Walking a small helical binder across a VRR-NUC domain, one step at a time

The target is a VRR-NUC domain-containing protein from Marinobacter sp.; VRR-NUC domains belong to a family of nucleases. Everything below, structures and outcomes alike, was computed, and nothing here was measured in an assay.

Target sequence: MAKEKGLWLLLRENLEGIHLQRIETGMTGSGVPDVNGCGWGKEFWIELKEIHSGNQLTLRPMQVSWLAKRAMHGGQVFVLARKNDELKLFHIDSLSGIKELVSEGFKHKALVTLTKPYEWERLTGALLS

The starting binder is a 63-residue minibinder made of four helices.

Starting binder sequence: MNEKEREIYRELLKIYFKIFRYLEKDDEELLAKFQKSPISFMFDEIIMFFSDDELKEIDKEVE

The predicted pose of the binder on its target:
């Protein structure tokens, strides 16, 4: 349900110059990521994850499928994870990349790591790269 | 992949979705271990043979 609502609101309030839309697909789950965004002619998708303890990052099977398939077709897909106010953006380029991310969890090498005060332009720049 | 193989893979995906749902509810630590295992990698490779609509149907069958 809305475990990642706080992270969505943080993005909505702070990412400037980008059109963002939260995606809610219902209980059956379609694997579609939580956020679709577009800026400067570039479109991207973000799966949001809140990590409460440890470093475990869980993706449901349909989320894995959706992310891997979109990446196979050249789509820009990401996982944005938050743990203890640290934000990490992970770029998804393949099924094997997803499995590495899940295996290492929050310790996985991130494209961008942010701590407070958040430099949002670094996040926007990575999403639109 | 022929129709027989596809039917077998479909049944394997039902098992995958059941395992994930049970562990997601009740044992987050074991779920993390399962996700790192070779078996979950195998299931995720199988899942790539199915369309998003087919996967939604399979998921509904195990609800």
């Amino acid at each position: 349900m809305a475990k990642e609502k706080g992270l969505w609101l943080l993005l909505r309030e702070n990412l400037e110059g980008i059109h963002l839309q939260r995606i809610e697909t219902g209980m059956t789950g379609s694997g579609v990521p939580d956020v679709n965004g577009c800026g400067w002619g570039k479109e991207f998708w973000i799966e949001l994850k809140e990590i409460h303890s440890g470093n475990q990052l869980t993706l449901r099977p349909m989320q894995v499928s959706w992310l891997a398939k979109r990446a196979m077709h050249g789509g820009q897909v990401f996982v944005l994870a938050r743990k203890n106010d640290e934000l990490k953006l992970f770029h998804i380029d393949s099924l094997s990349g997803i499995k590495e991310l899940v295996s290492e969890g929050f310790k996985h090498k991130a494209l961008v790591t942010l701590t407070k005060p958040y430099e949002w332009e670094r996040l926007t720049g990575a999403l639109l790269s | 992949m022929n129709e027989k193989e596809r039917e077998i893979y479909r049944e394997l995906l039902k098992i995958y979705f059941k395992i994930f749902r049970y562990l997601e509810k009740d044992d987050e630590e074991l779920l993390a271990k399962f996700q790192k295992s070779p078996i979950s990698f195998m299931f995720d490779e199988i899942i790539m043979f199915f369309s998003d609509d087919e996967l939604k149907e399979i998921d509904k069958e195990v609800e």

In the predicted complex, binder helix 1 sets Y16, F17 and F20 against target P61, with F20 also reaching target T58, L59 and R60. E24 pairs with the target's R60 through a salt bridge. On helix 2, Q35 touches target T58 and V102 and hydrogen-bonds to the backbone of L59, while A32 rests on target Q56 and K36 on target S103. Helix 3 lies over a mixed patch: D44 forms a salt bridge with target K99 beside V64 and L95, I47 meets P61 and S65, and M48 covers A68 and K69. Helix 4 adds a D52 salt bridge to target K69, and K56 lies against target S30 and M62. So the target offers a greasy strip edged with lysines and an arginine. Each step below was made on the best design so far.

Step 1 was S51→Q + K56→R, in the loop before helix 4 and on helix 4 itself. The pair scored level with the starting design, which stayed the best design so far. Residue 51 only grazed target K69 before and after. At 56, lysine had rested on target S30 and M62; arginine moved to target M27 and hydrogen-bonded to the backbone of T28. One positive side chain replaced another and found different partners, with no net gain predicted.

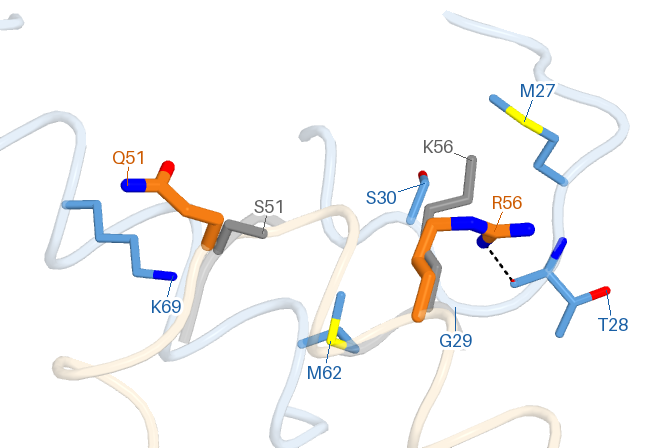
K56→R and S51→Q in close-up, old side chains gray and new ones orange, with target residues M27, T28, G29, S30, M62 and K69 in blue. Throughout, dashed lines are the polar contacts of just the one model drawn; the text follows the consensus of the predictions, so the two can differ.

Step 2 was Y16→A, on helix 1. It scored below the best design so far and was not kept. Tyrosine had lain on target P61, and alanine made no steady contact with the target at all. Nearby, F20 let go of target T58 and S40 lost its hydrogen bond to K99, although E45 picked up a salt bridge with that same lysine. The likely reason for the drop is the lost aromatic surface against the proline, which the new salt bridge did not make up for.

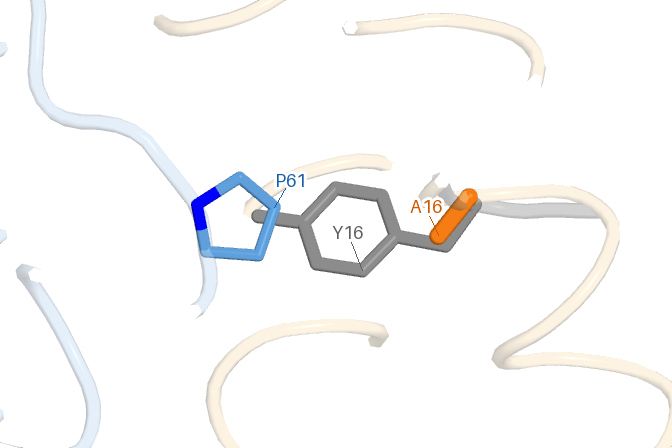
Y16→A in close-up, with target residue P61.

Step 3 was F20→V + K36→E, on helices 1 and 2. The calculation disfavored it by a wide margin, so the starting design still stood. Phenylalanine 20 had covered target T58, L59, R60 and P61, and K36 had rested on target S103. The variant's predicted pose was too uncertain to read new contacts from. Valine is much smaller than phenylalanine, and K36→E reverses a charge; either could have hurt, and this step can't separate them.

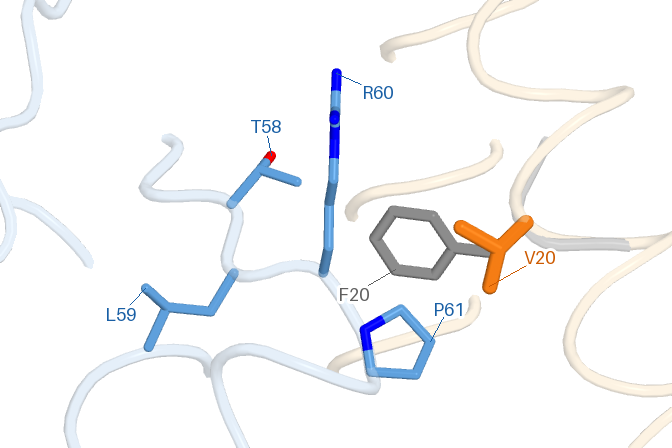
F20→V laid onto the earlier design's pose, with target residues T58, L59, R60 and P61.

Step 4 was A32→G + K56→Q, on helices 2 and 4. This pair scored above the starting design and became the best design so far. Glycine 32 kept only a faint touch on target Q56, where alanine had made fuller contact. Glutamine 56 held on to target S30 but gave up M62, and D44 no longer lay along K99, though its salt bridge to that residue remained. The contacts shrank, so they don't explain the gain, and nothing shows which edit brought it.

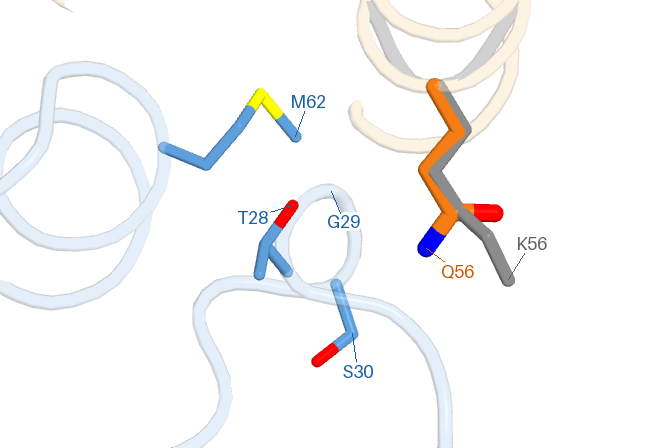
K56→Q in close-up, with target residues T28, G29, S30 and M62.

Step 5 was E28→Q, on helix 2. It made no real difference to the score, and the step 4 design was kept. The contact here is a hydrogen bond from the binder's own backbone at position 28 to target Q56, and it was there with either side chain. That probably explains the flat result: the edit changed a side chain the contact doesn't depend on.

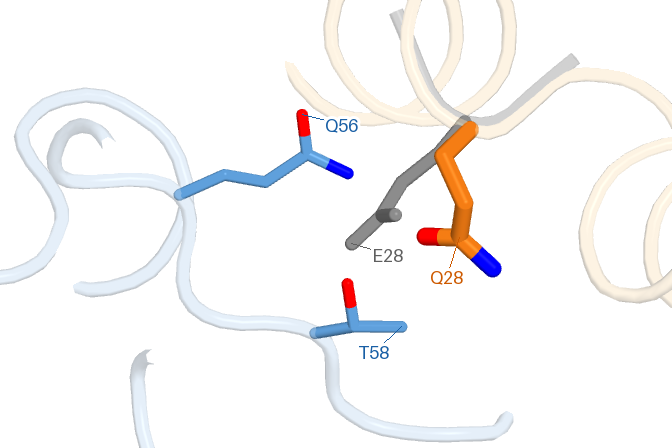
E28→Q in close-up, with target residues Q56 and T58.

Step 6 was M48→L + L55→F, on helices 3 and 4. It fell far below the best design so far and was dropped. Methionine 48 had covered target A68 and K69; leucine left both and turned to M72 and L95. Phenylalanine 55 kept leucine's contact with target M62 and added P61 and S65. More contact at 55 went with a much worse score, so the loss of A68 and K69 may be what counted, but the edits were not tested apart.

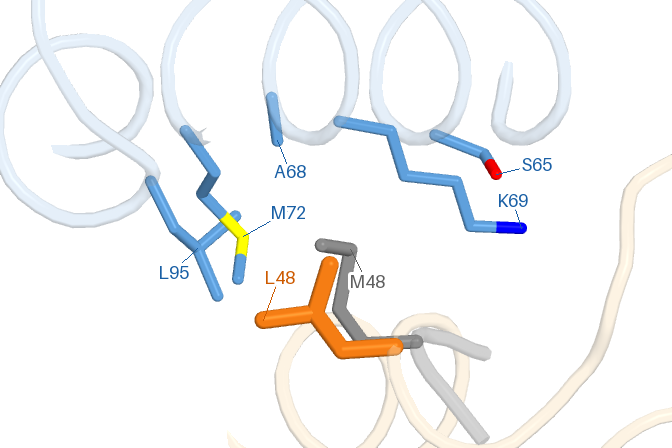
M48→L in close-up, with target residues S65, A68, K69, M72 and L95.

Step 7 was I47→M, on helix 3. The calculation favored it, and it became the best design so far. Methionine stayed on the same target residues as isoleucine, P61 and S65. Next to it, M48 gained contact with S65, while F20 drew away from L59. As this was a single edit, the gain belongs to it; a longer, more flexible nonpolar side chain perhaps suits this patch better.

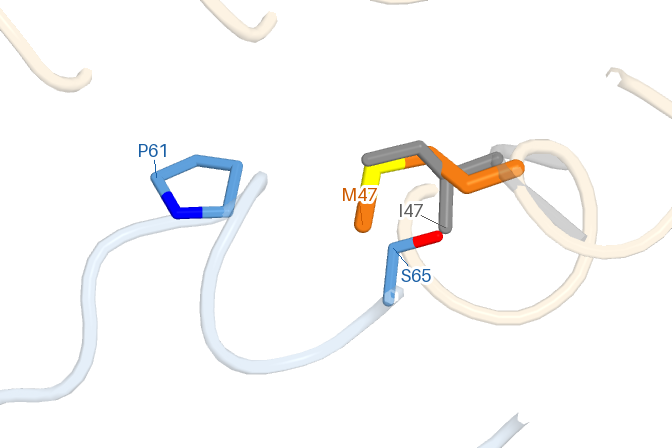
I47→M in close-up, with target residues P61 and S65.

Step 8 was F20→V + E28→H, on helices 1 and 2. It scored below the step 7 design, which stayed in place. Valine 20 kept target P61 but lost T58 and R60. Position 28 again held its backbone hydrogen bond to target Q56. Around them, Q35 gained a backbone hydrogen bond to K99, and M47 reached M62. The smaller side chain at 20 is the likelier cause, since the contact at 28 survived, but that remains an inference from a pair.

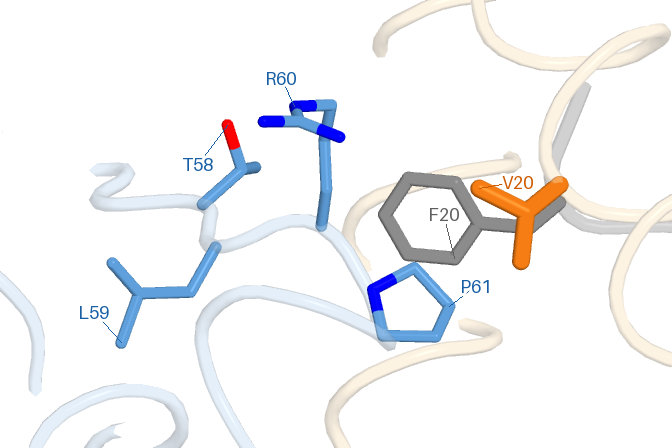
F20→V in close-up, with target residues T58, L59, R60 and P61.

Step 9 was Q56→M, on helix 4. Its score was about equal to that of the best design so far, so nothing was carried forward. Glutamine had only brushed target G29, S30 and M62, whereas methionine settled more firmly on S30 and M62. The added nonpolar contact bought no predicted improvement, which suggests this edge of the interface counts for little.

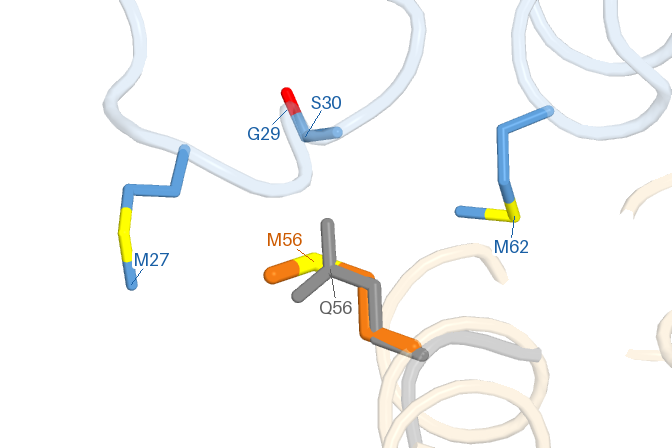
Q56→M in close-up, with target residues M27, G29, S30 and M62.

Step 10 was D44→M + E45→D, neighbors on helix 3. The pair scored above the step 7 design and took over as the best design so far. Before, D44 held the salt bridge to target K99 while touching V64 and L95, and E45 lay on L95. Afterward, M44 covered V64, L95 and K99, and D45 carried the salt bridge to K99. M47 also gained V64 and M48 gained L95, while S40 lost its hydrogen bond to K99. A plausible reading is that a nonpolar side chain now meets the nonpolar residues while the charge pair is kept next door. The two edits arrived together, so they share the credit.

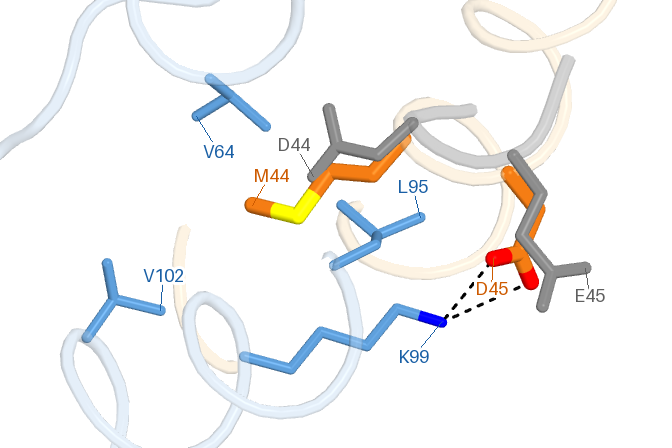
D44→M and E45→D in close-up, with target residues V64, L95, K99 and V102.

Step 11 was Q35→M + S51→D, on helix 2 and in the loop before helix 4. The score barely moved, and the step 10 design was retained. Glutamine 35 had hydrogen-bonded through its side chain to the backbone of target L57 and L59 and touched V102. Methionine gave up those hydrogen bonds but lay on T58, L59 and V102. Residue 51 still only skimmed target K69. Nonpolar contact seems to have roughly paid for the lost polar contact.

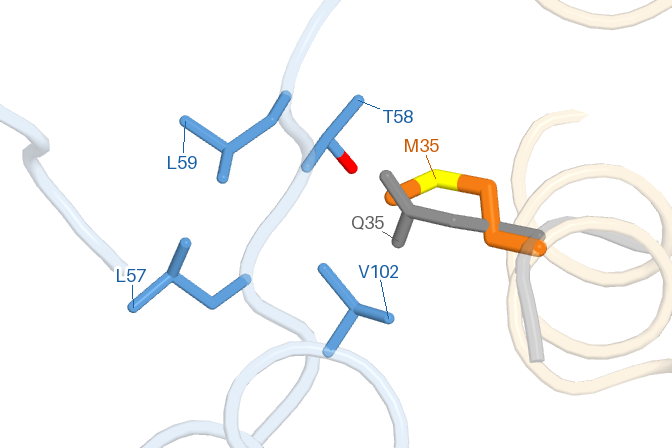
Q35→M in close-up, with target residues L57, T58, L59 and V102.

Step 12 was D59→T, near the end of helix 4. It came out even with the best design so far and was not adopted. Aspartate 59 had no steady contact with the target, and threonine managed only a light touch on M62. Q56 gained a side-chain hydrogen bond to the backbone of target T28, again without a visible benefit. A position this far out on the edge probably has little to give.

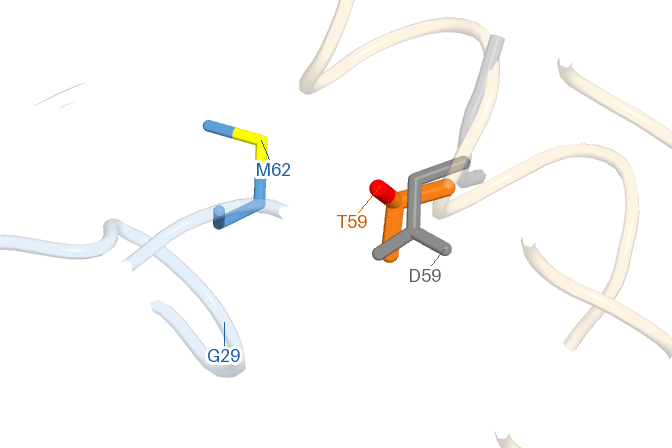
D59→T in close-up, with target residues G29 and M62.

Step 13 was L31→S + S51→Y, on helix 2 and in the loop before helix 4. The calculation disfavored it, and the step 10 design held its place. Leucine 31 had lightly touched target Q56 and T58; serine kept only a light touch on T58. Tyrosine 51, despite its size, did no more at target K69 than serine had. The backbone hydrogen bond from E28 to Q56 disappeared, and F20 lost L59. Swapping a nonpolar side chain for a small polar one at 31 may be to blame, though the pair leaves that open.

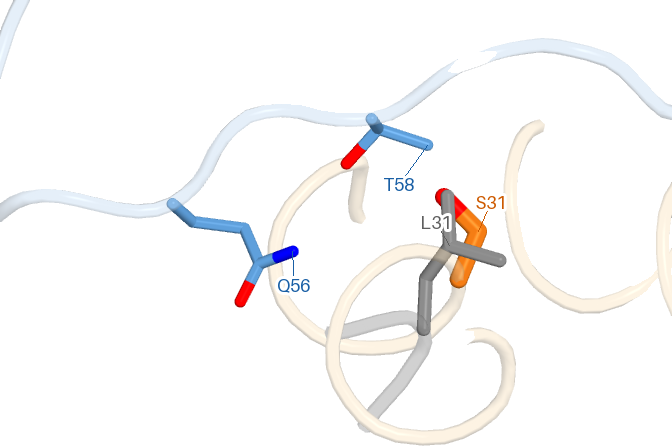
L31→S in close-up, with target residues Q56 and T58.

Step 14 was Q35→H, on helix 2. No meaningful change in score followed, and the best design so far remained as it was. Histidine kept a side-chain hydrogen bond to the backbone of target L59, lost the one to L57, and lay on T58, L59 and V102. Like glutamine, it can combine polar and surface contact, which fits the even result.

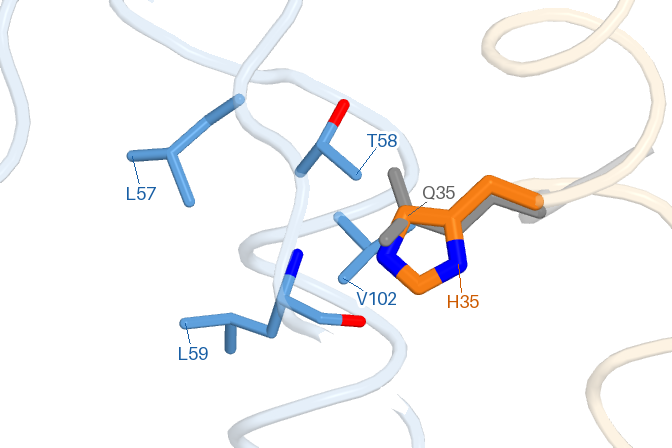
Q35→H in close-up, with target residues L57, T58, L59 and V102.

Step 15 was D45→L + Q56→G, on helices 3 and 4. It scored far below the best design so far and was rejected. Aspartate 45 had been holding the salt bridge to target K99, and Q56 had only brushed the loop from M27 to S30 and M62. The variant's pose was too unsure to show what replaced them. Leucine has no charge to offer K99, a probable part of the loss, but the glycine can't be ruled out.

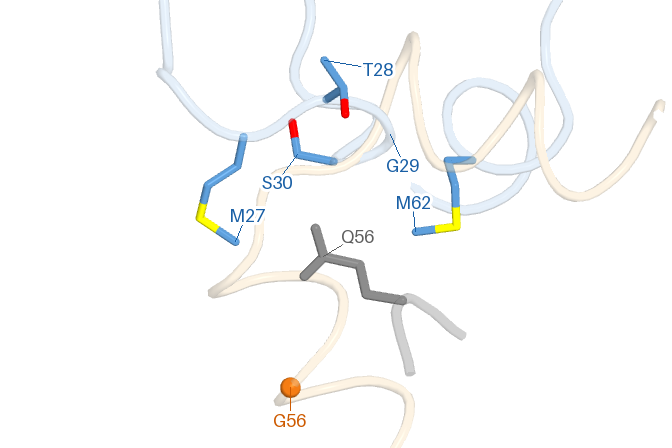
Q56→G laid onto the earlier design's pose, with target residues M27, T28, G29, S30 and M62.

Step 16 was Q35→I + L55→Y, on helices 2 and 4. It scored below the step 10 design and was not carried forward. Isoleucine 35 lost the hydrogen bonds to the backbone of target L57 and L59 and the contact with V102, touching Q56 instead. Tyrosine 55 kept M62 and added contacts and hydrogen bonds to S65 and K69. Methionine and histidine at 35 had both stayed on L59 and V102, so leaving those residues may be what cost isoleucine its score, unless the tyrosine did the harm.

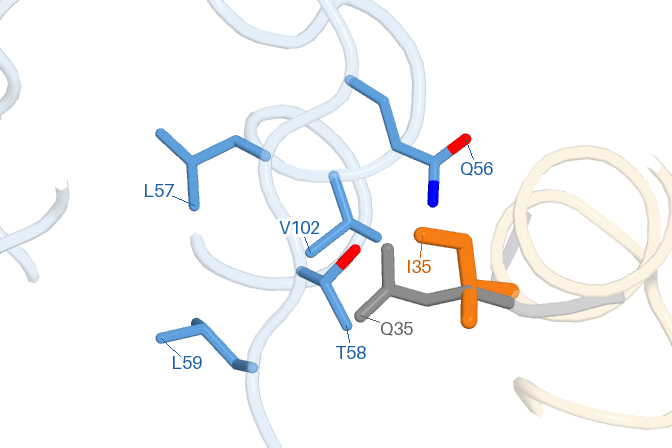
Q35→I in close-up, with target residues Q56, L57, T58, L59 and V102.

The overall best is the design from step 10, which carries A32→G, K56→Q, I47→M, D44→M and E45→D and scores far above the start.

Final binder sequence: MNEKEREIYRELLKIYFKIFRYLEKDDEELLGKFQKSPISFMFMDIMMFFSDDELQEIDKEVE

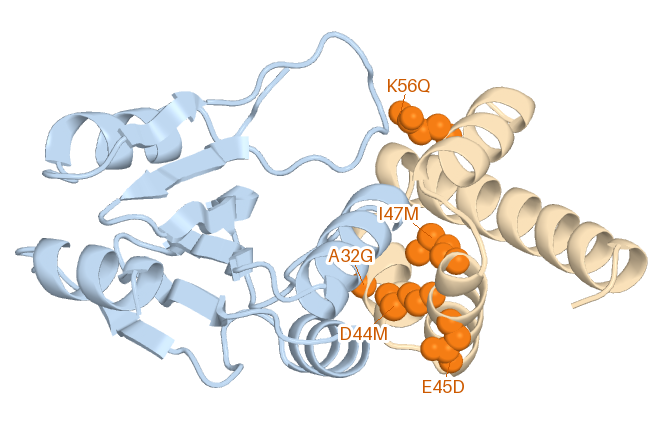
The whole final complex, target pale blue and binder pale orange, with the side chains that differ from the start shown as orange spheres.

What do the predictions favor against this target? On helix 1, keep large aromatics facing P61 and the loop before it. Y16→A alone lowered the score, and both pairs containing F20→V lost, though neither isolates that edit. On helix 3, use long, flexible nonpolar side chains over P61, V64, S65, A68 and L95. Methionine at 47 helped by itself, methionine at 44 helped alongside E45→D, and replacing methionine at 48 came with a large loss, in a pair. Keep an acid within reach of K99: the best design has it at 45, and the pair that removed it fared far worse. D52, never edited, also pairs with K69 in the final model.

On helix 2, position 35 is tolerant. Glutamine, histidine and methionine look interchangeable as long as they stay on L59 and V102, while isoleucine came with a loss. Position 28 works through its backbone, so its side chain matters little; glutamine there was neutral. Leucine is the safer choice at 31 and 55, since the serine at 31 and both aromatics at 55 came in losing pairs, even where the aromatics added contacts.

The loop at 51 and the outer end of helix 4, at 56 and 59, offer little. Larger side chains there mostly found new contacts without a better score. Avoid shrinking the aromatics on P61, avoid leaving K99 without a negative partner, and don't take a longer list of contacts as proof of a better design.